The target is a CBS domain protein from Pseudoxanthomonas: MKVRDVMNPDACVVSLDDTAQQAATLMAENDIASLPVVDEGQLAGVVSDRDIALNVVAEGRSASTSVRDVMTSRAIYCIDDEDVDDVLSRMARLASNRLPVVDHGGKLVGILIRR

The starting binder is a nanobody (VHH): QVQLVESGGGPVEAGGSLRLSCAASGRTSSIKEMAWFRQAPGKEREFLSVLNLHFGTTSIADSVKGRFTMSRDPAKITVYLQMNGLKPEDTAVYYCAAAELYSIGFDERIWEYADWGQGTQVTVSS

Predicted complex (target, then binder):
């Protein structure tokens, strides 16, 4: 079974130029703690509620601060044709519950959720 | 079980070159990225370079950019670190590491590497 067979293909995302407020609003509306960040559809990173708390609120920055300046430039991900059981095992080792999924060209195509 | 074996270290004079290699064996199909680190005496382990095995792309730390180059053998799970213009401060144990997930970014992710080699000593004399 491939990751693309079980992933959520309708992942909530933000772009590099969206604001911290827009990201936080999507997190609140969808009850999620992090969002993939894209640049013209390509996965560029991940932004979390912790990033916003530490890099915006704790630093006294405006809610209009761009996601590019808030996000962790580091993200882990998988490719949509990987074996799902292998990927879920690796997510458990890293204590990760949400993993961006890209196609063979690096375009974000979904999110894999571990419960 | 993945085993990583580094080779190619040794003594070298300042300004010289070395080529390190790291051969992976065992369940190598799980390897998604391979990286080089080093650790000088009394220092923390330092990231040098990472290679994404799917996209073939490499990233290299600013501290060694222009002097060190990472590459791979296209037929094997073997990676290389070409080190040119070596300086006494490059003296360290050099480690190969492997990760089972892909990543964007490269620094300070030592805990994400599941498999490590035992290291190879590089000693640069002045």
């Amino acid at each position: 079974m491939k990751v693309r067979d079980v992933m959520n293909p309708d992942a909530c995302v933000v772009s590099l130029d969206d604001t911290a407020q827009q990201a936080a609003t999507l997190m609140a509306e969808n009850d999620i703690a992090s969002l993939p960040v894209v640049d013209e559809g390509q996965l560029a990173g991940v932004v979390s509620d912790r990033d916003i708390a530490l890099n915006v609120v704790a630093e006294g920055r405006s809610a209009s601060t761009s996601v590019r300046d808030v996000m962790t430039s580091r993200a882990i991900y998988c490719i949509d044709d990987e074996d799902v059981d292998d990927v879920l095992s690796r997510m458990a080792r890293l204590a990760s519950n949400r993993l961006p999924v890209v196609d063979h060209g690096g375009k974000l195509v979904g999110i894999l959720i571990r419960r | 079980q993945v085993q990583l074996v580094e080779s190619g270290g040794g003594p070298v004079e300042a300004g010289g070159s070395l080529r390190l290699s790291c051969a992976a064996s065992g369940r190598t199909s799980s390897i998604k990225e391979m990286a080089w680190f080093r650790q000088a005496p009394g220092k923390e382990r330092e990231f040098l370079s990472v290679l994404n095995l799917h996209f073939g792309t490499t990233s290299i730390a600013d501290s060694v950019k222009g002097r060190f180059t990472m590459s791979r053998d296209p037929a094997k799970i073997t990676v290389y670190l070409q080190m040119n213009g070596l300086k006494p401060e490059d003296t360290a144990v050099y480690y190969c590491a492997a990760a089972e997930l892909y990543s964007i970014g490269f620094d300070e992710r030592i805990w994400e590497y599941a498999d490590w080699g035992q290291g190879t000593q590089v000693t640069v004399s002045s």

The site centres on the target's strand from Ala75 to Ile79. Around it lie a loop bearing Arg74, another bearing His104, and a helix carrying Arg90 and Met91. The binder's CDR3 pairs with the strand backbone to backbone, CDR2 rests on the target's Tyr77, Ile79 and His104, and CDR1 reaches the target's Glu82. Numbering is sequential along each chain and follows no antibody scheme. Every structure and binding outcome here comes from computation, not from experiment.

Trial 1 changes the binder's phenylalanine 55 to tryptophan and serine 103 to tyrosine. Phe55 lies against the target's Tyr77 and His104 loop, while Ser103 only grazes the strand. The variant is expected to be a much weaker binder. It has no reliable pose; either larger ring could crowd the interface.

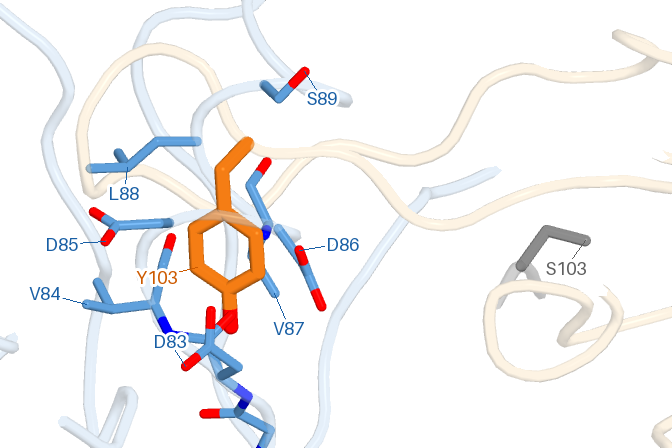
Serine 103 to tyrosine, overlaid on the earlier pose near target residues Glu82 to Ser89, with the old side chain gray, the new one orange and the target blue. Dashes in these pictures mark polar contacts in a single prediction; the discussion ignores those that don't recur across predictions.

Trial 2 takes lysine 32 to tryptophan, histidine 54 to leucine and glutamate 100 to arginine. Lys32 and Glu100 form salt bridges with the target's Glu82 and Arg93, respectively, and His54 touches its Ile79 and His104. The predicted effect is strongly negative. The placement becomes uncertain, plausibly because both charge pairs are removed and a positive charge arrives beside the target's arginines.

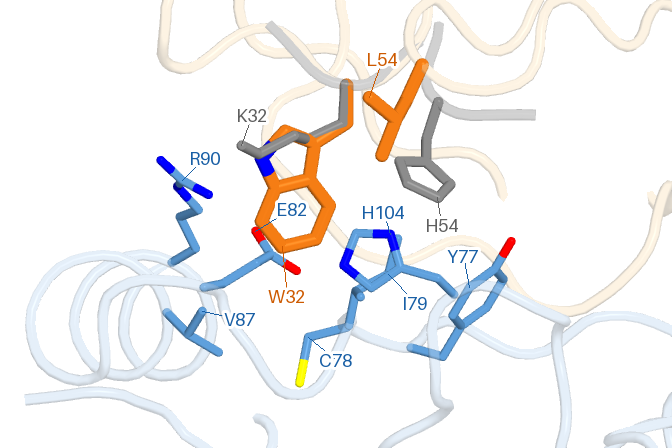
Histidine 54 to leucine and lysine 32 to tryptophan, overlaid on the earlier pose by the target's Ile79, Glu82, Arg90 and His104.

Trial 3 swaps histidine 54 to phenylalanine and arginine 109 to glycine. His54 hydrogen-bonds to the target's His104, and Arg109 sits near the like charge of the target's Arg74. The modelled interaction gets stronger, and this becomes the running best. Phe54 keeps the packing without the hydrogen bond, neighbouring Phe55 now reaches the target's Ile79, and Gly109 makes no lasting contact. Better nonpolar packing, relief of repulsion or both could be responsible.

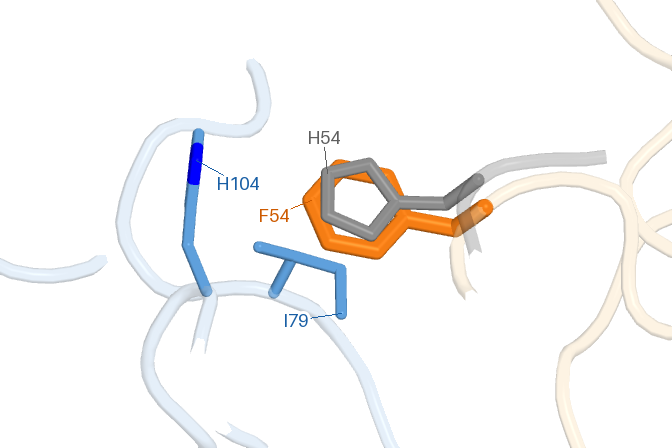
Histidine 54 to phenylalanine, with the target's Ile79 and His104.

Trial 4 changes only lysine 32 to glutamine. The lysine pairs with the target's Glu82 but also lies near its positive Arg90. The variant is predicted to bind far more weakly. Gln32 hardly reaches either residue, though the binder's Asp107 gains contact with the target's Arg74. The salt bridge appears to be worth more than the nearby repulsion costs.

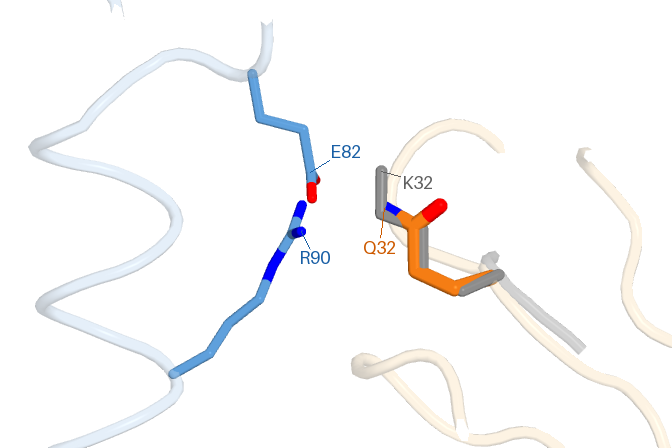
Lysine 32 to glutamine, with the target's Glu82 and Arg90.

Trial 5 combines phenylalanine 54 to alanine, serine 103 to aspartate and isoleucine 104 to tyrosine. Phe54 covers the target's Ile79 and His104, Ser103 meets its Arg74, and Ile104 nestles against its Leu43, Ala44 and Tyr77. The set is predicted to be highly deleterious. No dependable pose emerges, so lost packing at 54 cannot be separated from added charge or bulk along the paired strand.

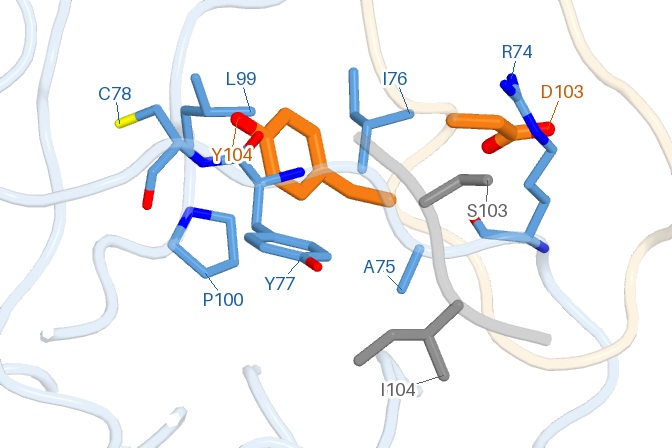
Isoleucine 104 to tyrosine and serine 103 to aspartate, overlaid on the earlier pose by target residues Arg74 to Cys78.

Trial 6 turns glutamate 108 to proline, at a CDR3 position with no persistent target contact. The result is expected to be a stronger binder and takes over as the running best. Pro108 leans on the target's Arg74, while the binder's Ser103 gains contact with the target's Ile76, and Phe106 with its Met71 and Thr72. Proline restricts the backbone and may hold the loop in a shape that suits this surface.

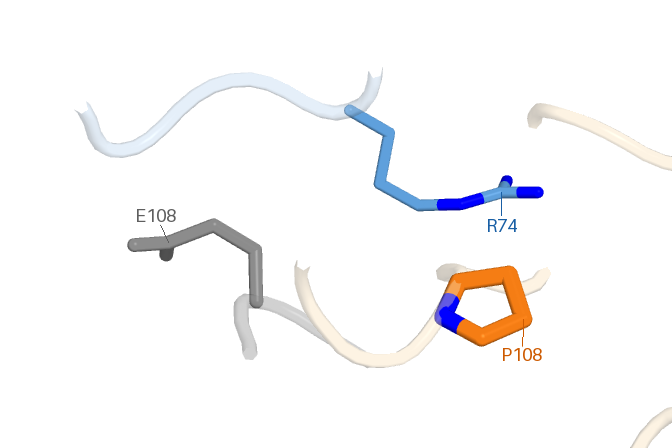
Glutamate 108 to proline beside the target's Arg74, with the old binder overlaid on the new pose.

Trial 7 brings lysine 32 to aspartate, tyrosine 102 to valine and isoleucine 104 to lysine. Lys32 bridges to the target's Glu82, while Tyr102 and Ile104 pair with the strand and flank its Tyr77. The modelled interaction gets much weaker. The pose is unresolved, but the likely liabilities are an acid facing an acid, a missing ring and a charge on a nonpolar patch.

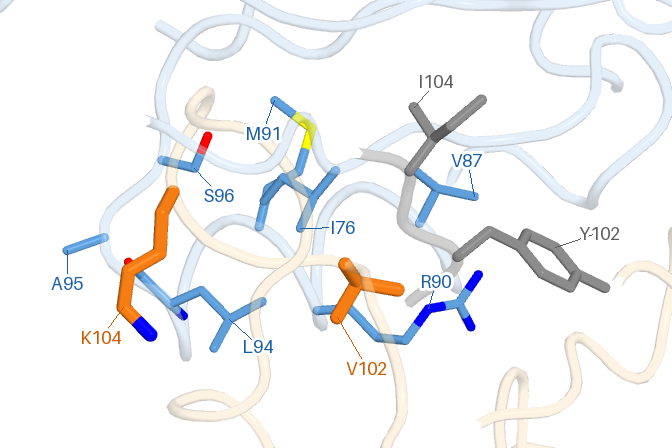
Isoleucine 104 to lysine and tyrosine 102 to valine, overlaid on the earlier pose near the target's Ile76, Arg90, Met91 and Leu94.

Trial 8 swaps phenylalanine 55 to proline. The ring at this point spans the target's Tyr77, Ile79, Val102, His104 and Gly106. The predicted effect is large and negative. Pro55 merely brushes the surface, and despite new backbone hydrogen bonds elsewhere, the binder loses Asn52's bond to the target's Tyr77 and Lys32's salt bridge. Proline probably distorts CDR2 as well as removing the ring.

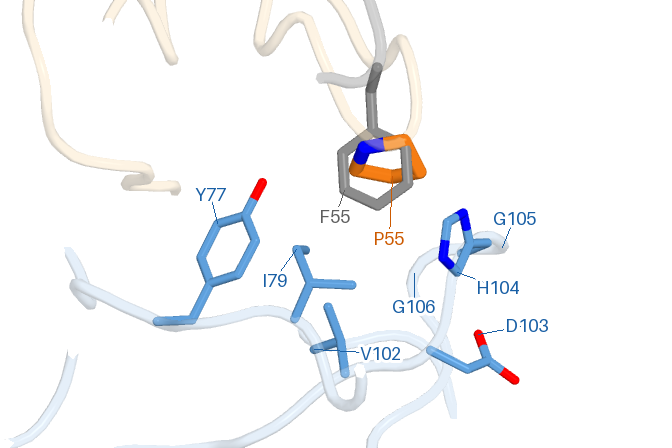
Phenylalanine 55 to proline, with the target's Tyr77, Ile79 and Val102 to Gly106.

Trial 9 changes isoleucine 110 to valine, where the binder has no regular contact with the target. The swap is predicted to be neutral, and the running best stands. Val110 also stays clear, so the missing methyl group presumably matters little.

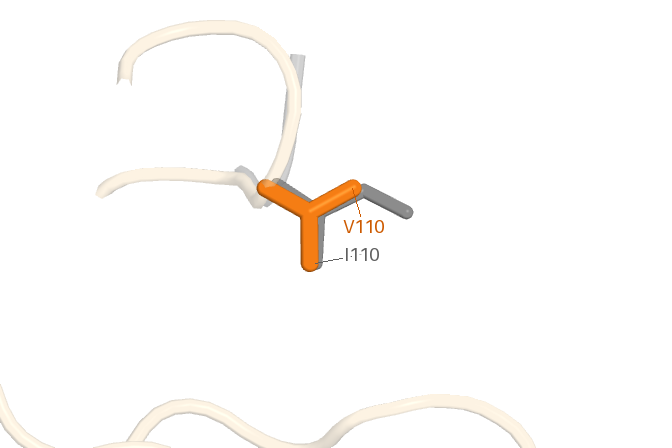
Isoleucine 110 to valine, with no target residue near enough to draw.

Trial 10 takes glutamate 33 to arginine, phenylalanine 55 to alanine and tyrosine 102 to isoleucine. Glu33 skims the target's Arg74, and both rings rest on its Tyr77 and Ile79. This design is expected to be a far weaker binder. It finds no convincing placement, perhaps because both rings leave the same patch while a positive charge appears near that arginine.

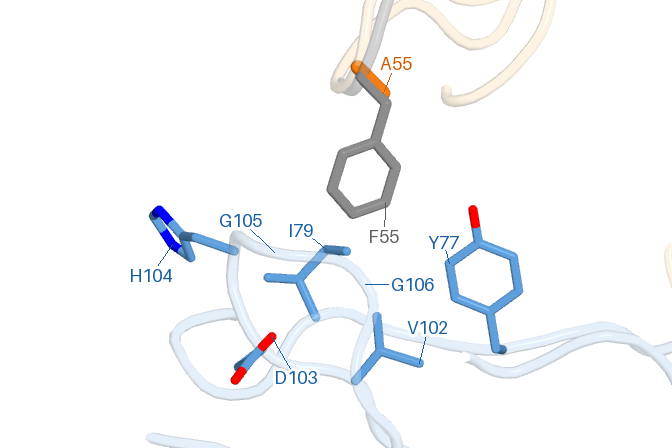
Phenylalanine 55 to alanine, overlaid on the earlier pose by the target's Tyr77, Ile79 and His104.

Trial 11 changes phenylalanine 54 to leucine, replacing the ring that lies on the target's Ile79 and His104. The variant is predicted to bind much more weakly. Leu54 keeps only the Ile79 contact, and the binder's Phe55 comes away from the target's Ile79 and Val102. Being hydrophobic is apparently not enough here: a flat ring seems to reach the histidine and support its neighbour.

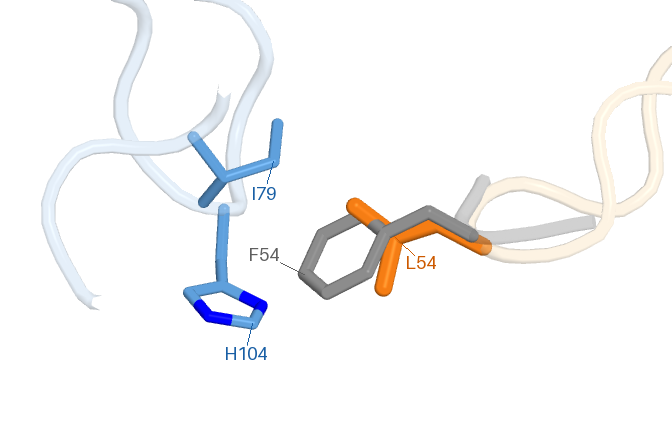
Phenylalanine 54 to leucine, with the target's Ile79 and His104.

Trial 12 pairs phenylalanine 54 to tyrosine with phenylalanine 106 to serine. Phe54 touches the target's Ile79 and His104, and Phe106 its Met71 and Thr72. The modelled interaction gets weaker. Tyr54 keeps the same partners, whereas Ser106 retains only the backbone hydrogen bond to the target's Arg74. The lost packing is a plausible cause, though the new hydroxyl at 54 may also cost something.

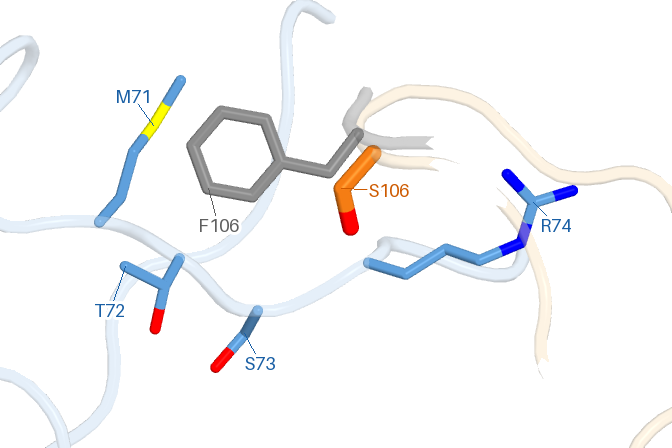
Phenylalanine 106 to serine, with target residues Met71 to Arg74.

Trial 13 converts phenylalanine 54 to tyrosine, phenylalanine 55 to tyrosine and glutamate 112 to tyrosine. The phenylalanines cover the target's Ile79 and His104 region, and Glu112 forms a salt bridge with its Arg74. Together the swaps are predicted to be deleterious. Tyr54 hydrogen-bonds to the target's His104, Tyr55 to the backbone of its Asp103 and Gly106, and Tyr112 to its Arg93. These bonds seemingly fail to repay the lost salt bridge and the reduced packing of the binder's Ser103, Phe106 and residue 55.

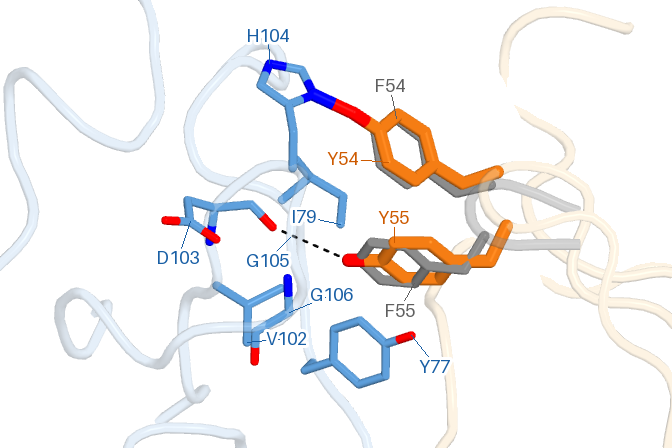
Phenylalanine 55 to tyrosine and phenylalanine 54 to tyrosine, with the target's Tyr77, Ile79 and Val102 to Gly106.

Trial 14 takes phenylalanine 54 to tyrosine, phenylalanine 55 to serine and isoleucine 104 to valine. The rings share the target's Ile79 and His104, and Ile104 touches its Leu43, Ala44 and Tyr77. The predicted effect is negative. Tyr54 gains a hydrogen bond to the target's Asp81, but Ser55 scarcely makes contact, Val104 no longer reaches Ala44, and the binder's Lys32 loses its salt bridge. The drop is smaller than with Pro55, which hints that proline's backbone constraint carries a cost of its own.

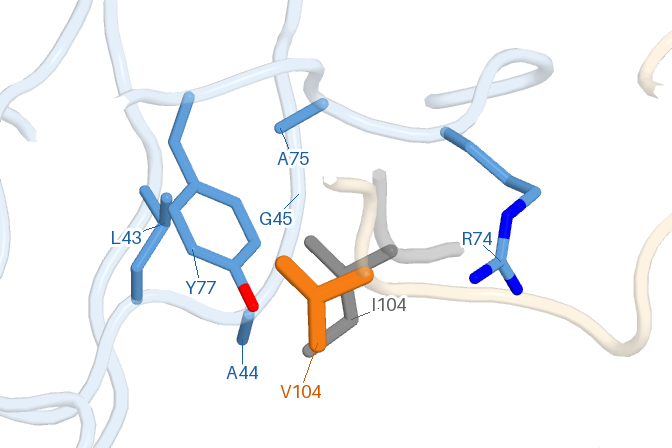
Isoleucine 104 to valine, with the target's Leu43, Ala44, Ala75 and Tyr77.

Trial 15 swaps tyrosine 102 to methionine. The tyrosine pairs through its backbone with the target's Tyr77 and lies over that residue and Ile79. The modelled interaction gets far weaker. Met102 keeps all of this and even adds the target's Cys78, so the contacts do not explain the result. A rigid ring may simply fit better than a flexible chain.

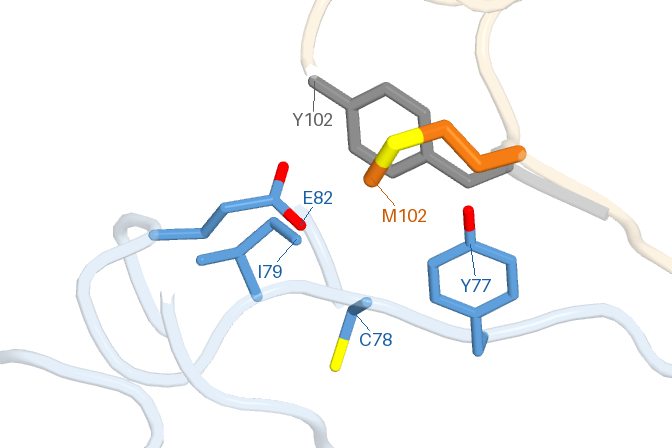
Tyrosine 102 to methionine, with the target's Tyr77, Cys78, Ile79 and Glu82.

Trial 16 combines leucine 101 to glycine, isoleucine 104 to proline and isoleucine 110 to valine. Leu101 touches the target's Arg90 and Leu94, Ile104 pairs with its Ala75, and Ile110 stays off the surface. The variant is expected to be a much weaker binder. No trustworthy pose results. Glycine offers no side chain to pack, and proline lacks the amide hydrogen used in strand pairing, so either could be at fault.

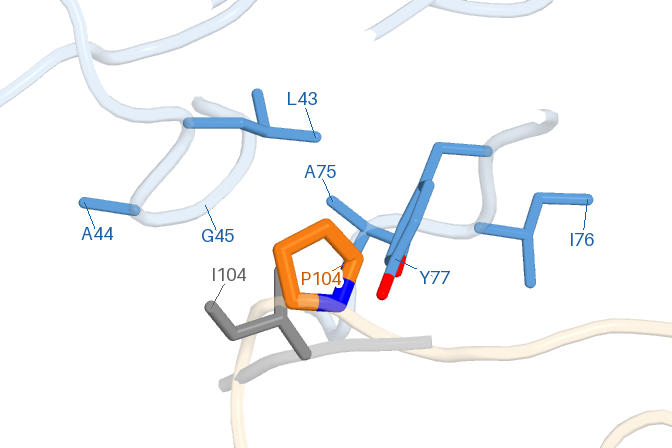
Isoleucine 104 to proline, overlaid on the earlier pose by the target's Leu43, Ala44 and Ala75 to Tyr77.

Trial 17 changes asparagine 52 to phenylalanine and phenylalanine 54 to methionine. Asn52 hydrogen-bonds to the target's Tyr77, and Phe54 rests on its Ile79 and His104. The pair is predicted to be strongly deleterious. The complex cannot be placed with confidence, possibly because a bulky ring displaces a polar contact while position 54 loses its own ring.

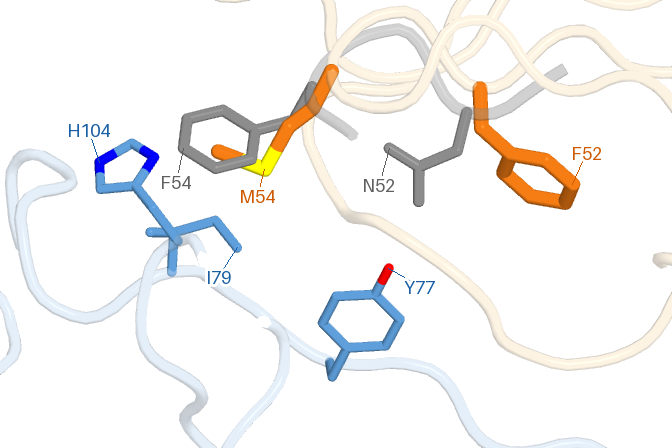
Phenylalanine 54 to methionine and asparagine 52 to phenylalanine, with the target's Tyr77, Ile79 and His104.

Trial 18 takes glutamate 100 to glycine, leucine 101 to phenylalanine and isoleucine 110 to valine. Glu100 touches the target's Arg90 and bridges to its Arg93, Leu101 meets its Arg90 and Leu94, and Ile110 has no stable partner. The variant is predicted to bind more tightly and becomes the running best. Gly100 gives up the salt bridge but keeps a backbone hydrogen bond to Arg90, and the binder's Ile104 loses contact with the target's Ala44. Phe101 now reaches the target's Ile76, Met91 and Leu99 as well. Filling that hydrophobic pocket is a likely source of the gain, but glycine's part cannot be separated; Val110 alone was predicted to be neutral.

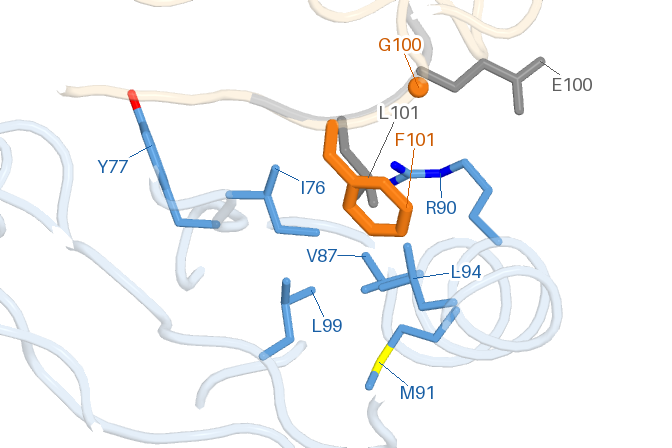
Leucine 101 to phenylalanine and glutamate 100 to glycine, with the target's Ile76, Arg90, Met91, Leu94 and Leu99.

That design is the best overall, carrying Phe54, Gly100, Phe101, Pro108, Gly109 and Val110. It has a confidently modelled interface and is expected to be a far stronger binder than the start.

Its sequence is: QVQLVESGGGPVEAGGSLRLSCAASGRTSSIKEMAWFRQAPGKEREFLSVLNLFFGTTSIADSVKGRFTMSRDPAKITVYLQMNGLKPEDTAVYYCAAAGFYSIGFDPGVWEYADWGQGTQVTVSS

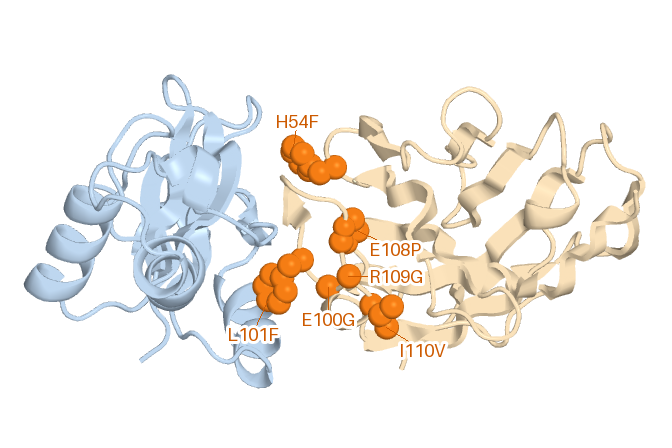
The whole final complex, with the target pale blue, the binder pale orange and the side chains that differ from the start as orange spheres.

For this target, the predictions favor a CDR3 that pairs with the exposed strand, with the binder's Tyr102 opposite the target's Tyr77 and a branched nonpolar Ile104 opposite its Ala75. They favor aromatic rings on the surrounding hydrophobic surface: the binder's Phe54 and Phe55 over the target's Ile79 and His104, Phe101 between the strand and the helix, and Phe106 by the target's Met71. The evidence is most direct for positions 54, 55 and 102, since 101 and 106 change only alongside other swaps.

Among the polar contacts, the predictions favor keeping the binder's Lys32 for the target's Glu82 and, less certainly, Asn52 for its Tyr77. Near the target's Arg74, they favor proline at binder position 108 and probably no positive charge at 109. The things to avoid are aliphatic replacements for the rings at 54 and 102, proline at 55 or within the paired strand, and trading away nonpolar packing for extra hydrogen bonds.